The target was a DUF1484 family protein from an unclassified Acidovorax, or possibly one domain of it.

Target sequence: MADADSSYMQLAELNRLSNGLFDLSCEIDSLAHISTHDESSPFYHLGSLLLRVSQRLAAHVADLQALGNGVSS

Starting nanobody, numbered sequentially along the chain: DVQLVESGGGLVQAGGSLGLSCAASGTIIKYATMGWYRQAPGKQREMVATSGFSGITDYADSAKGRFTISRDNAKNTVYLQMNSLKPEDTAVYYCNYEKLVSSNGELDYWGQGTQVTVSS

Predicted complex (target, then binder):
């Protein structure tokens, strides 16, 4: 069993990483929404892919947060 | 296990207002795109409003200006405020969460629905 300081530092690092990844997912999502606002745009299908990428990343962040908190999904 | 429980449905007069709630468990909605859909008798289920994890909301044309989706991440709950209700808004309203589990796979989670009836 890791000592309390080691476990605390690992949870703090996980939280920092998770927050950074979530910020990235939000940035990708915003770009995707701009790209998908106009169905006639040549970038519409790229935007649709980015929407799925951003959602997958956010789902992974949710899993990381659940793991760090000890909450079973 | 993801569970979504809708509440707040009922009977209301045309022009009235009604607020729906969707309490989620088994997931953290802060990281999720949540939605409200509806299905009237004999019609296909249609999107009403979505609230994205990034803060972007979207509305069906029939809902714009009348309905407001919101969320309270601390309560893990999504809301739909419906104003200026019309008889054509009569439907079963469903809360939705779509979880993407891979590049080509997804899971849809739905509540049991709550009936909204708007009388003329």

All structures and binding outcomes described here were computed predictions, not measurements.

The first mutant changed the nanobody's Phe53 to Ala, Ser103 to Asp and Glu106 to Ala. Phe53, in CDR2, had rested against the target's helical residues Phe22, Ser25, Cys26, Asp29, Ser54, Gln55 and Ala58. In CDR3, Ser103 had grazed the target's Arg56, and Glu106 had formed a salt bridge with its Arg52. The mutant was predicted to hold on more loosely than the starting design, which remained the reference. No reliable pose emerged. Losing a broadly packed ring and an ion pair together was a plausible cause.

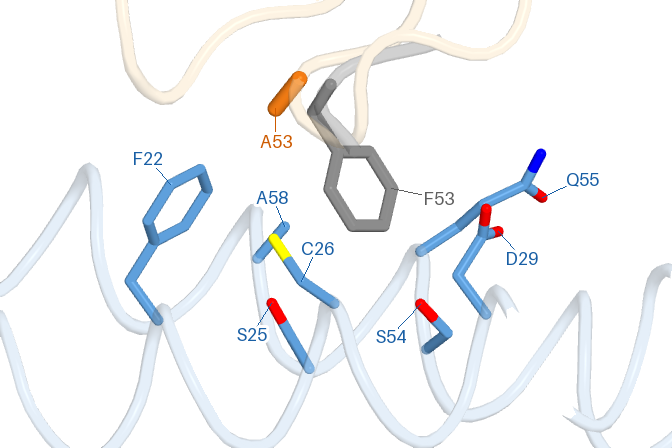
Phe53 to Ala, with the old side chain in gray, the new one in orange and the target's residues, including Phe22, Cys26 and Ala58, in blue. In every panel, a dashed line is a polar contact in that particular model; a bond that most other predictions lack is treated as absent in the text.

The next mutant combined Phe53 to Lys with Ile56 to Val, at a CDR2 position that had leaned on the target's His33. The predicted verdict was detrimental, and the binder found no dependable placement. A flexible, charged lysine probably made a poor substitute for a flat ring, although the two swaps were not separated.

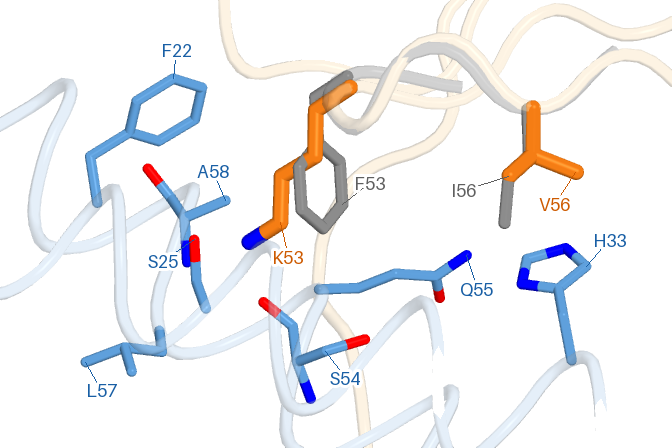
Phe53 to Lys and Ile56 to Val, overlaid on the earlier pose near the target's Phe22, Ser25 and His33.

Ser54 to Leu, Lys99 to Arg and Glu106 to Ala came together. The binder's Ser54 had touched the target's Cys26 and hydrogen-bonded to its Asp29, while Lys99 and Glu106 had paired with the target's Asp63 and Arg52. Against the reference, this mutant lost on predicted affinity. Its pose was unresolved, but leucine could not have supplied serine's hydroxyl, nor alanine the glutamate's charge.

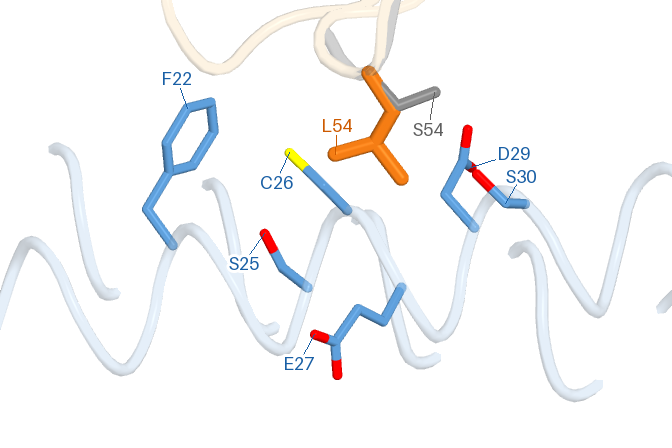
Ser54 to Leu, overlaid on the earlier pose beside the target's Cys26, Asp29 and Ser30.

Another mutant carried Phe53 to Tyr, Ser54 to Asp and Gly105 to Ala. The first two positions had shared the patch around the target's Cys26 and Asp29, whereas Gly105 had made no lasting contact. Binding was expected to deteriorate, and no clear complex was obtained. The new aspartate may have been repelled by the target's Asp29, to which serine had offered a hydrogen bond.

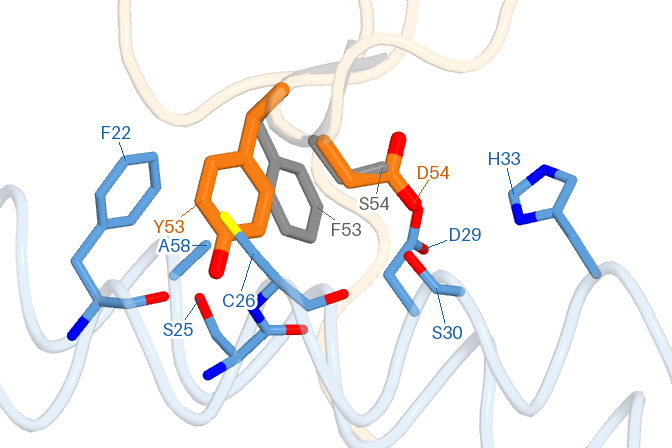
Phe53 to Tyr and Ser54 to Asp, overlaid on the earlier pose near the target's Phe22, Cys26 and Asp29.

Phe53 to His was then joined by Ile56 to Val and Glu98 to Arg. Phe53 had covered the surface between the target's Phe22 and Gln55, Ile56 had met its His33, and Glu98 had lacked a steady partner. The model indicated a stronger interface, and this mutant became the reference. His53 kept most of the packing and added a hydrogen bond to the target's Ser25. Val56 touched the target's Ser30 and His33, while Arg98 made no stable contact. Elsewhere, the binder's Ser102 engaged the target's His60 and Asp63, and its Tyr31 slipped off the target's Val61. A ring able to hydrogen-bond seemed suited to this partly polar patch, though the gain belonged to all three swaps.

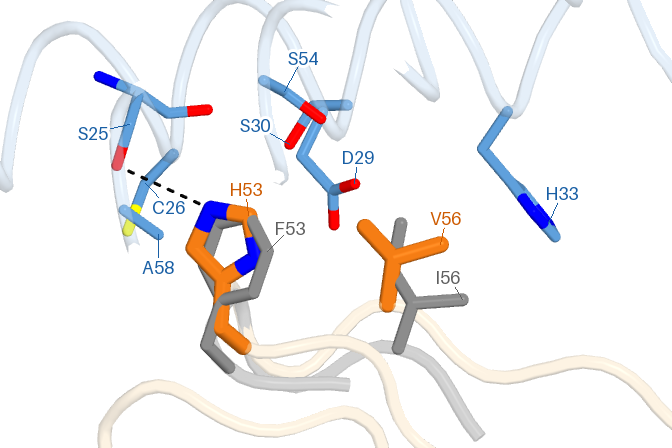
Phe53 to His and Ile56 to Val, with the target's Ser25, Asp29, Ser30 and His33.

On that background came Lys30 to Trp and Leu100 to Ser. Lys30, in CDR1, had lain against the target's Phe22, and Leu100, in CDR3, against its Gln55. The computed grip was far looser than the reference's, with no trustworthy pose. Tryptophan may have been hard to accommodate, and serine offered little of leucine's packing surface.

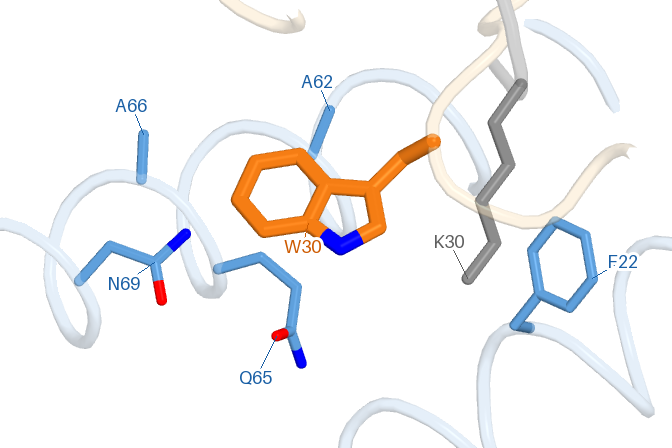
Lys30 to Trp, near the target's Phe22, Ala62 and Gln65.

The following mutant changed Ile28 to Thr, Tyr31 to Phe and Lys99 to Arg. Tyr31 had packed against the target's Phe22, Ala62 and Gln65, while Ile28 and Lys99 had only brushed its Ser72 and Ala62, respectively. The swaps were predicted to be highly beneficial, and all three entered the reference. Phe31 sat on the target's nonpolar Phe22, Val61 and Ala62. Thr28 had no steady contact, and Arg99 skimmed the target's Ala59 and Ala62. The binder's Lys30 gained a hydrogen bond to the target's Gln65, and His53 gained packing on its Cys26 and a backbone hydrogen bond to its Asp29. Better seating of CDR1 and CDR2 may have explained the gain, but no single swap could be credited.

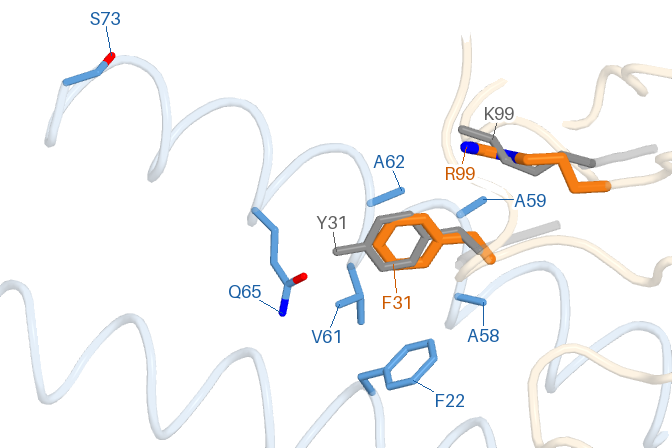
Tyr31 to Phe and Lys99 to Arg, with the target's Phe22, Ala59, Val61 and Ala62.

Lys30 to Leu, Val56 to Asn and Leu100 to Ser were tried next. Lys30 had engaged the target's Phe22 and Gln65, Val56 its Asp29, Ser30 and His33, and Leu100 its Arg52, Gln55 and Arg56. This mutant fell far behind the reference in predicted affinity. The binder adopted a different pose, with Leu30 on the target's Phe22, Ala58 and Val61, and with neither Asn56 nor Ser100 in steady contact. Making two nonpolar side chains polar had probably removed support for the original orientation.

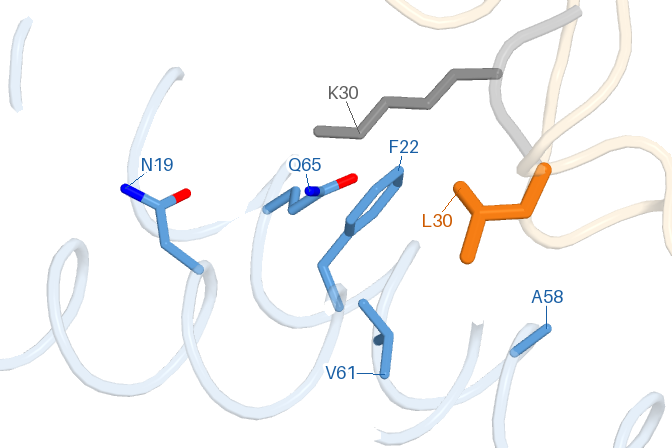
Lys30 to Leu, with the target's Phe22, Ala58, Val61 and Gln65.

His53 to Pro was paired with Arg98 to Glu. His53 had packed widely and hydrogen-bonded to the target's Ser25 and Asp29, whereas Arg98 had no regular partner. Binding was expected to deteriorate sharply. Pro53 touched only the target's Phe22, and Glu98 stayed unengaged. The binder's Ser54 lost its backbone bond to the target's Asp29 and its bond to Ser30, and Leu100 left the target's Arg56. Proline, which restricts the backbone and lacks an amide hydrogen, had probably disturbed the CDR2 loop.

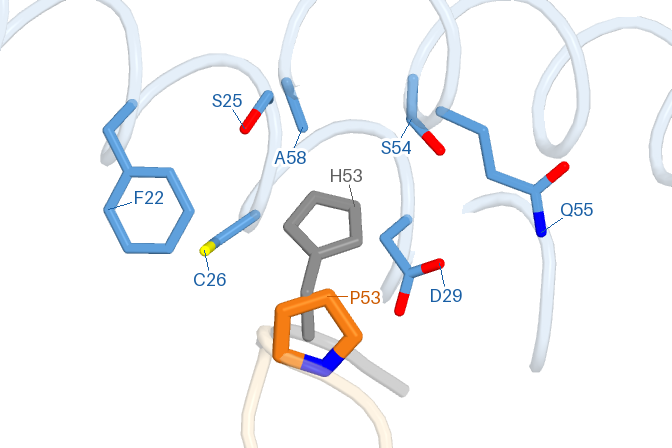
His53 to Pro, among the target's Phe22, Ser25, Cys26 and Asp29.

A further mutant combined Thr33 to Trp, Asp58 to Pro and Arg99 to Lys. Thr33 had just reached the target's Gln55, Asp58 had rested on its His33, and Arg99 had grazed its Ala59 and Ala62. The model indicated a much weaker interface and gave no convincing pose. Crowding by tryptophan or backbone strain from proline could have been responsible.

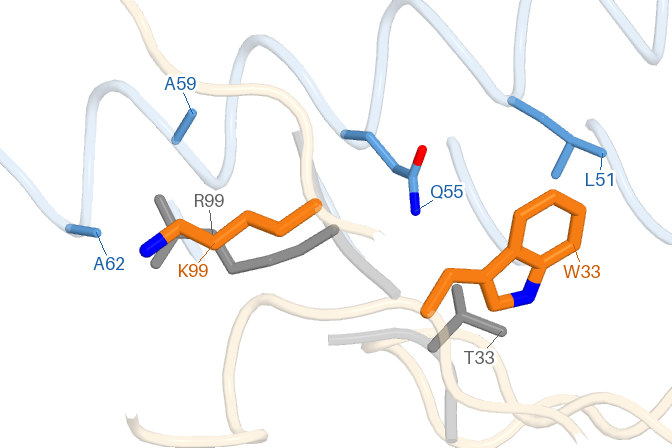
Thr33 to Trp and Arg99 to Lys, near the target's Gln55, Ala59 and Ala62.

Gly52 to Asp and Ser102 to Asp followed. Gly52 had lain at the edge of the target's Asp29, and Ser102 had packed on its Ala59 and His60 while hydrogen-bonding to its Asp63. The binder was predicted to hold on far more loosely than the reference, and its placement was uncertain. Each swap put a carboxylate near one on the target, making repulsion a likely cause.

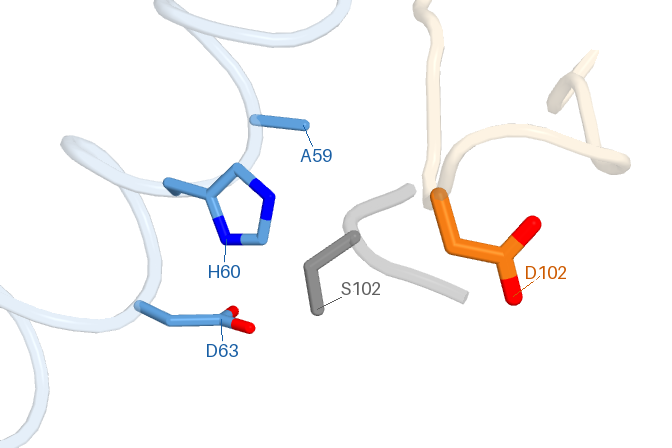
Ser102 to Asp, overlaid on the earlier pose beside the target's Ala59, His60 and Asp63.

The next set was Ser54 to Tyr, Ser102 to Tyr and Asn104 to Asp. The binder's Ser54 had hydrogen-bonded to the target's Asp29 and Ser30, Ser102 to its Asp63, and Asn104 to its Arg56. The computed verdict was strongly detrimental, with no settled complex. Tyrosine retained a hydroxyl but carried it much farther from the backbone, probably too far for sites where serine had fitted closely.

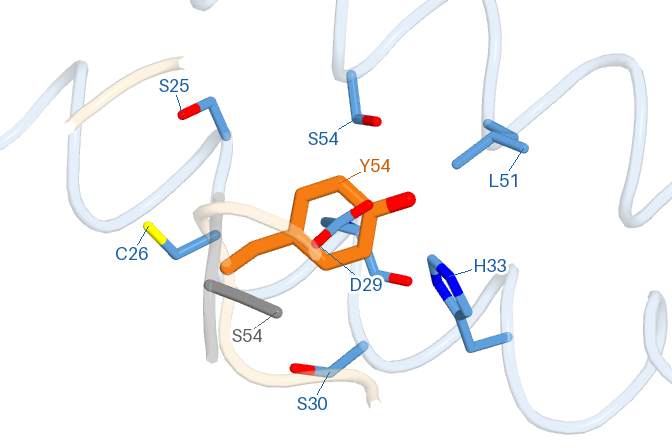
Ser54 to Tyr, overlaid on the earlier pose near the target's Cys26, Asp29 and Ser30.

His53 to Tyr and Ser54 to Thr altered the two CDR2 residues that had shared the hydrogen bonds to the target's Ser25, Asp29 and Ser30. Against the reference, the mutant lost heavily on predicted affinity. Tyr53 still bonded to the target's Ser25 and reached the backbone of its Ser54, but no longer touched its Cys26 or Asp29. Thr54 kept a bond to the target's Asp29 but lost the backbone bond to it and the bond to Ser30, a residue that the binder's Val56 also left. Even modest extra bulk appeared to displace the loop.

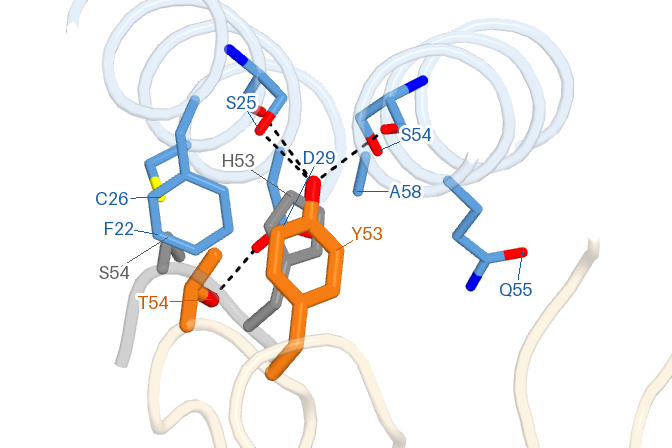
His53 to Tyr and Ser54 to Thr, with the target's Ser25, Cys26, Asp29 and Ser54.

Three swaps then fell in CDR3: Arg99 to Ile, Leu100 to Phe and Ser102 to Asn. Arg99 had skimmed the target's Ala59 and Ala62, Leu100 had covered its Arg52, Gln55 and Arg56, and Ser102 had engaged its Ala59, His60 and Asp63. Binding was expected to worsen greatly. Ile99 had no steady contact and Phe100 missed the target's Arg52, although Asn102 hydrogen-bonded to its His60 and Asp63. The binder's Asn104 lost its bond to the target's Arg56, and His53 lost its packing on the target's Ser25 and a bond to that residue's backbone. Reshaping CDR3 seemed to have cost more than one added hydrogen bond could repay.

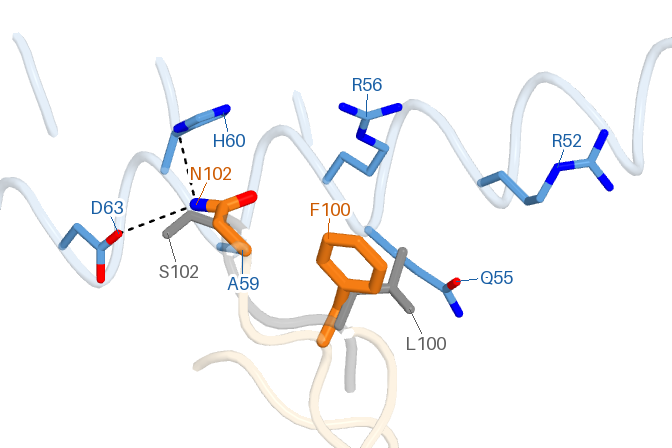
Ser102 to Asn and Leu100 to Phe, with the target's Gln55, Arg56, His60 and Asp63.

Phe31 to Tyr was combined with Val101 to Thr. Phe31 had packed on the target's Phe22, Val61 and Ala62, and Val101 had lightly touched its Ala59. The model indicated a stronger interface, and the mutant became the reference. Tyr31 kept the packing and added a hydrogen bond to the target's Gln65, while Thr101 remained marginal. The binder's Asp58 and framework Lys64 both bonded to the target's His37. His53 gained a bond to the target's Ser54 but gave up its packing on Ser25 and the bond to that residue's backbone. The added polar contacts may have helped. Since the opposite swap at position 31 had also accompanied a gain, the ring seemed a steadier requirement than its hydroxyl.

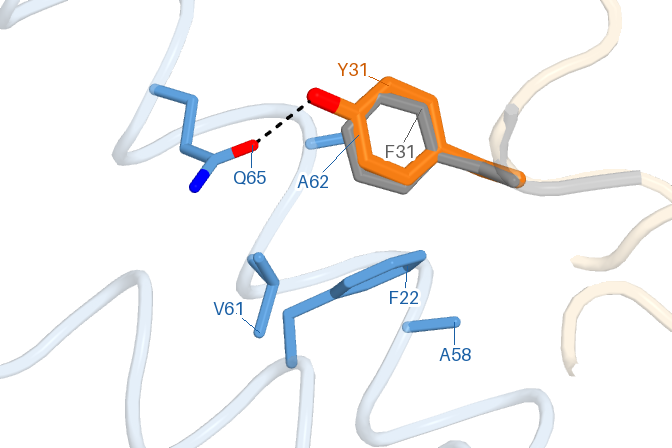
Phe31 to Tyr, with the target's Phe22, Val61, Ala62 and Gln65.

Asp58 to Asn, Tyr59 to Trp and Ser102 to Thr came next. Asp58 had hydrogen-bonded to the target's His37, which Tyr59 had grazed, and Ser102 had bonded to its Asp63. The predicted hold was looser than the reference's. Thr102 preserved serine's contacts, but Trp59 had no steady partner. Asn58 moved to the target's His33, to which the backbone of the binder's Thr57 now bonded. Lys64 let go of the target's His37, and His53 lost its bonds to the target's Asp29 and Ser54. The loss therefore probably arose around CDR2.

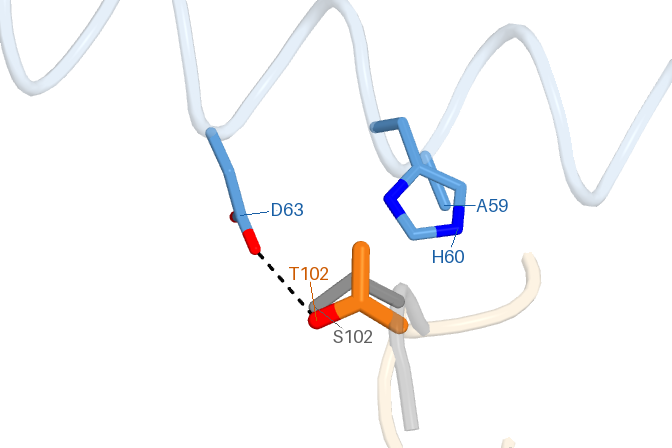
Ser102 to Thr, beside the target's Ala59, His60 and Asp63.

Another mutant carried Tyr31 to Gln, His53 to Asn and Thr101 to Tyr. The rings of Tyr31 and His53 had both packed on the target's Phe22 and made hydrogen bonds nearby, while Thr101 had only brushed its Ala59. The swaps were predicted to be severely detrimental, and no credible pose resulted. The amides could still have formed hydrogen bonds, but probably could not replace the packing of two rings.

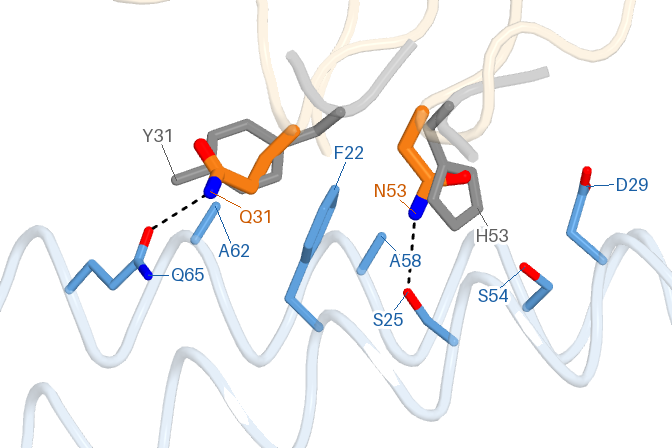
His53 to Asn and Tyr31 to Gln, near the target's Phe22, Ser25, Asp29 and Gln65.

Gly52 to Asp was also tried with Val56 to Ile and Arg99 to Glu. Gly52 and Val56 had lain near the target's Asp29 and His33, and Arg99 near its Ala59 and Ala62. Against the reference, the mutant lost by a wide margin on predicted affinity, and its pose was undetermined. New negative charges near the target's Asp29 and Asp63 were likelier culprits than isoleucine, which the starting design had accommodated.

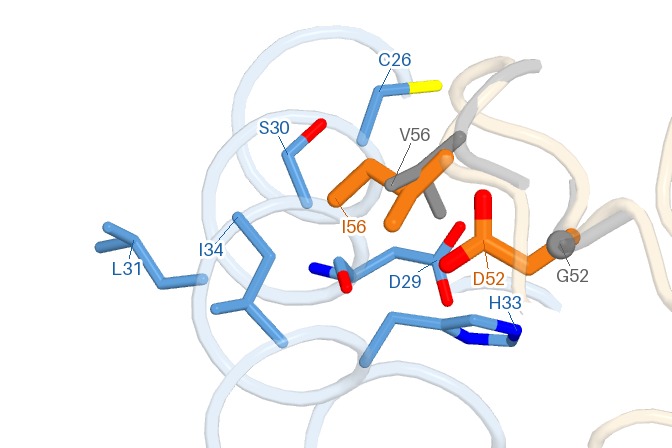
Val56 to Ile and Gly52 to Asp, overlaid on the earlier pose near the target's Asp29, Ser30 and His33.

The best design overall was the reference established by Phe31 to Tyr and Val101 to Thr. Its net changes from the start were Ile28 to Thr, Phe53 to His, Ile56 to Val, Glu98 to Arg, Lys99 to Arg and Val101 to Thr. It was predicted to bind far better than the starting nanobody, with a confidently modelled interface.

Final sequence: DVQLVESGGGLVQAGGSLGLSCAASGTTIKYATMGWYRQAPGKQREMVATSGHSGVTDYADSAKGRFTISRDNAKNTVYLQMNSLKPEDTAVYYCNYRRLTSSNGELDYWGQGTQVTVSS

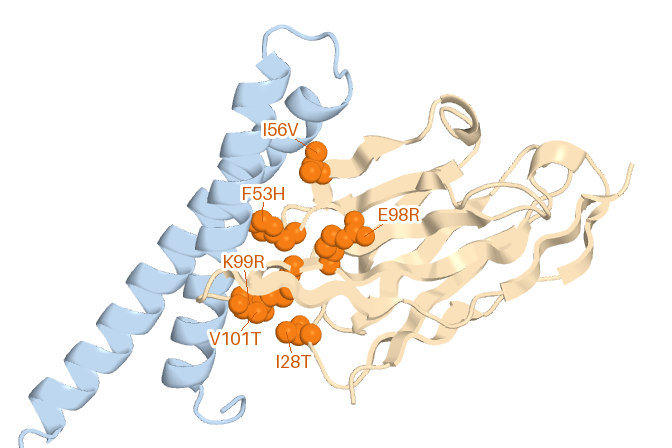
The whole final complex, with the target in pale blue, the binder in pale orange and the side chains that differ from the start as orange spheres.

The predictions favored a closely fitting CDR2 on this helical surface. It had a compact, hydrogen-bonding histidine at 53 against the target's Phe22, Ser25, Asp29 and Ser54, a small serine at 54 bonded to the target's Asp29 and Ser30, and valine at 56 against its His33. The binder's Asp58 and Lys64 added bonds to the target's His37. In CDR1, the predictions favored an aromatic ring at 31 over the target's Phe22, Val61 and Ala62, with Lys30 reaching its Gln65. In CDR3, they favored leucine at 100 against the target's Arg52 and Gln55, a small hydroxyl side chain at 102 for its Asp63, and Asn104, which in the final model bonded to its Arg52. Direct contacts did not explain the value of the binder's Thr28, Arg98, Arg99 or Thr101.

The predictions disfavored acidic residues facing the target's Asp29 or Asp63, proline in CDR2, extra bulk at binder positions 53, 54 and 102, and loss of the rings at 31 and 53 or the leucine at 100. Because every mutant carried several swaps, each of these preferences remained an inference from combinations.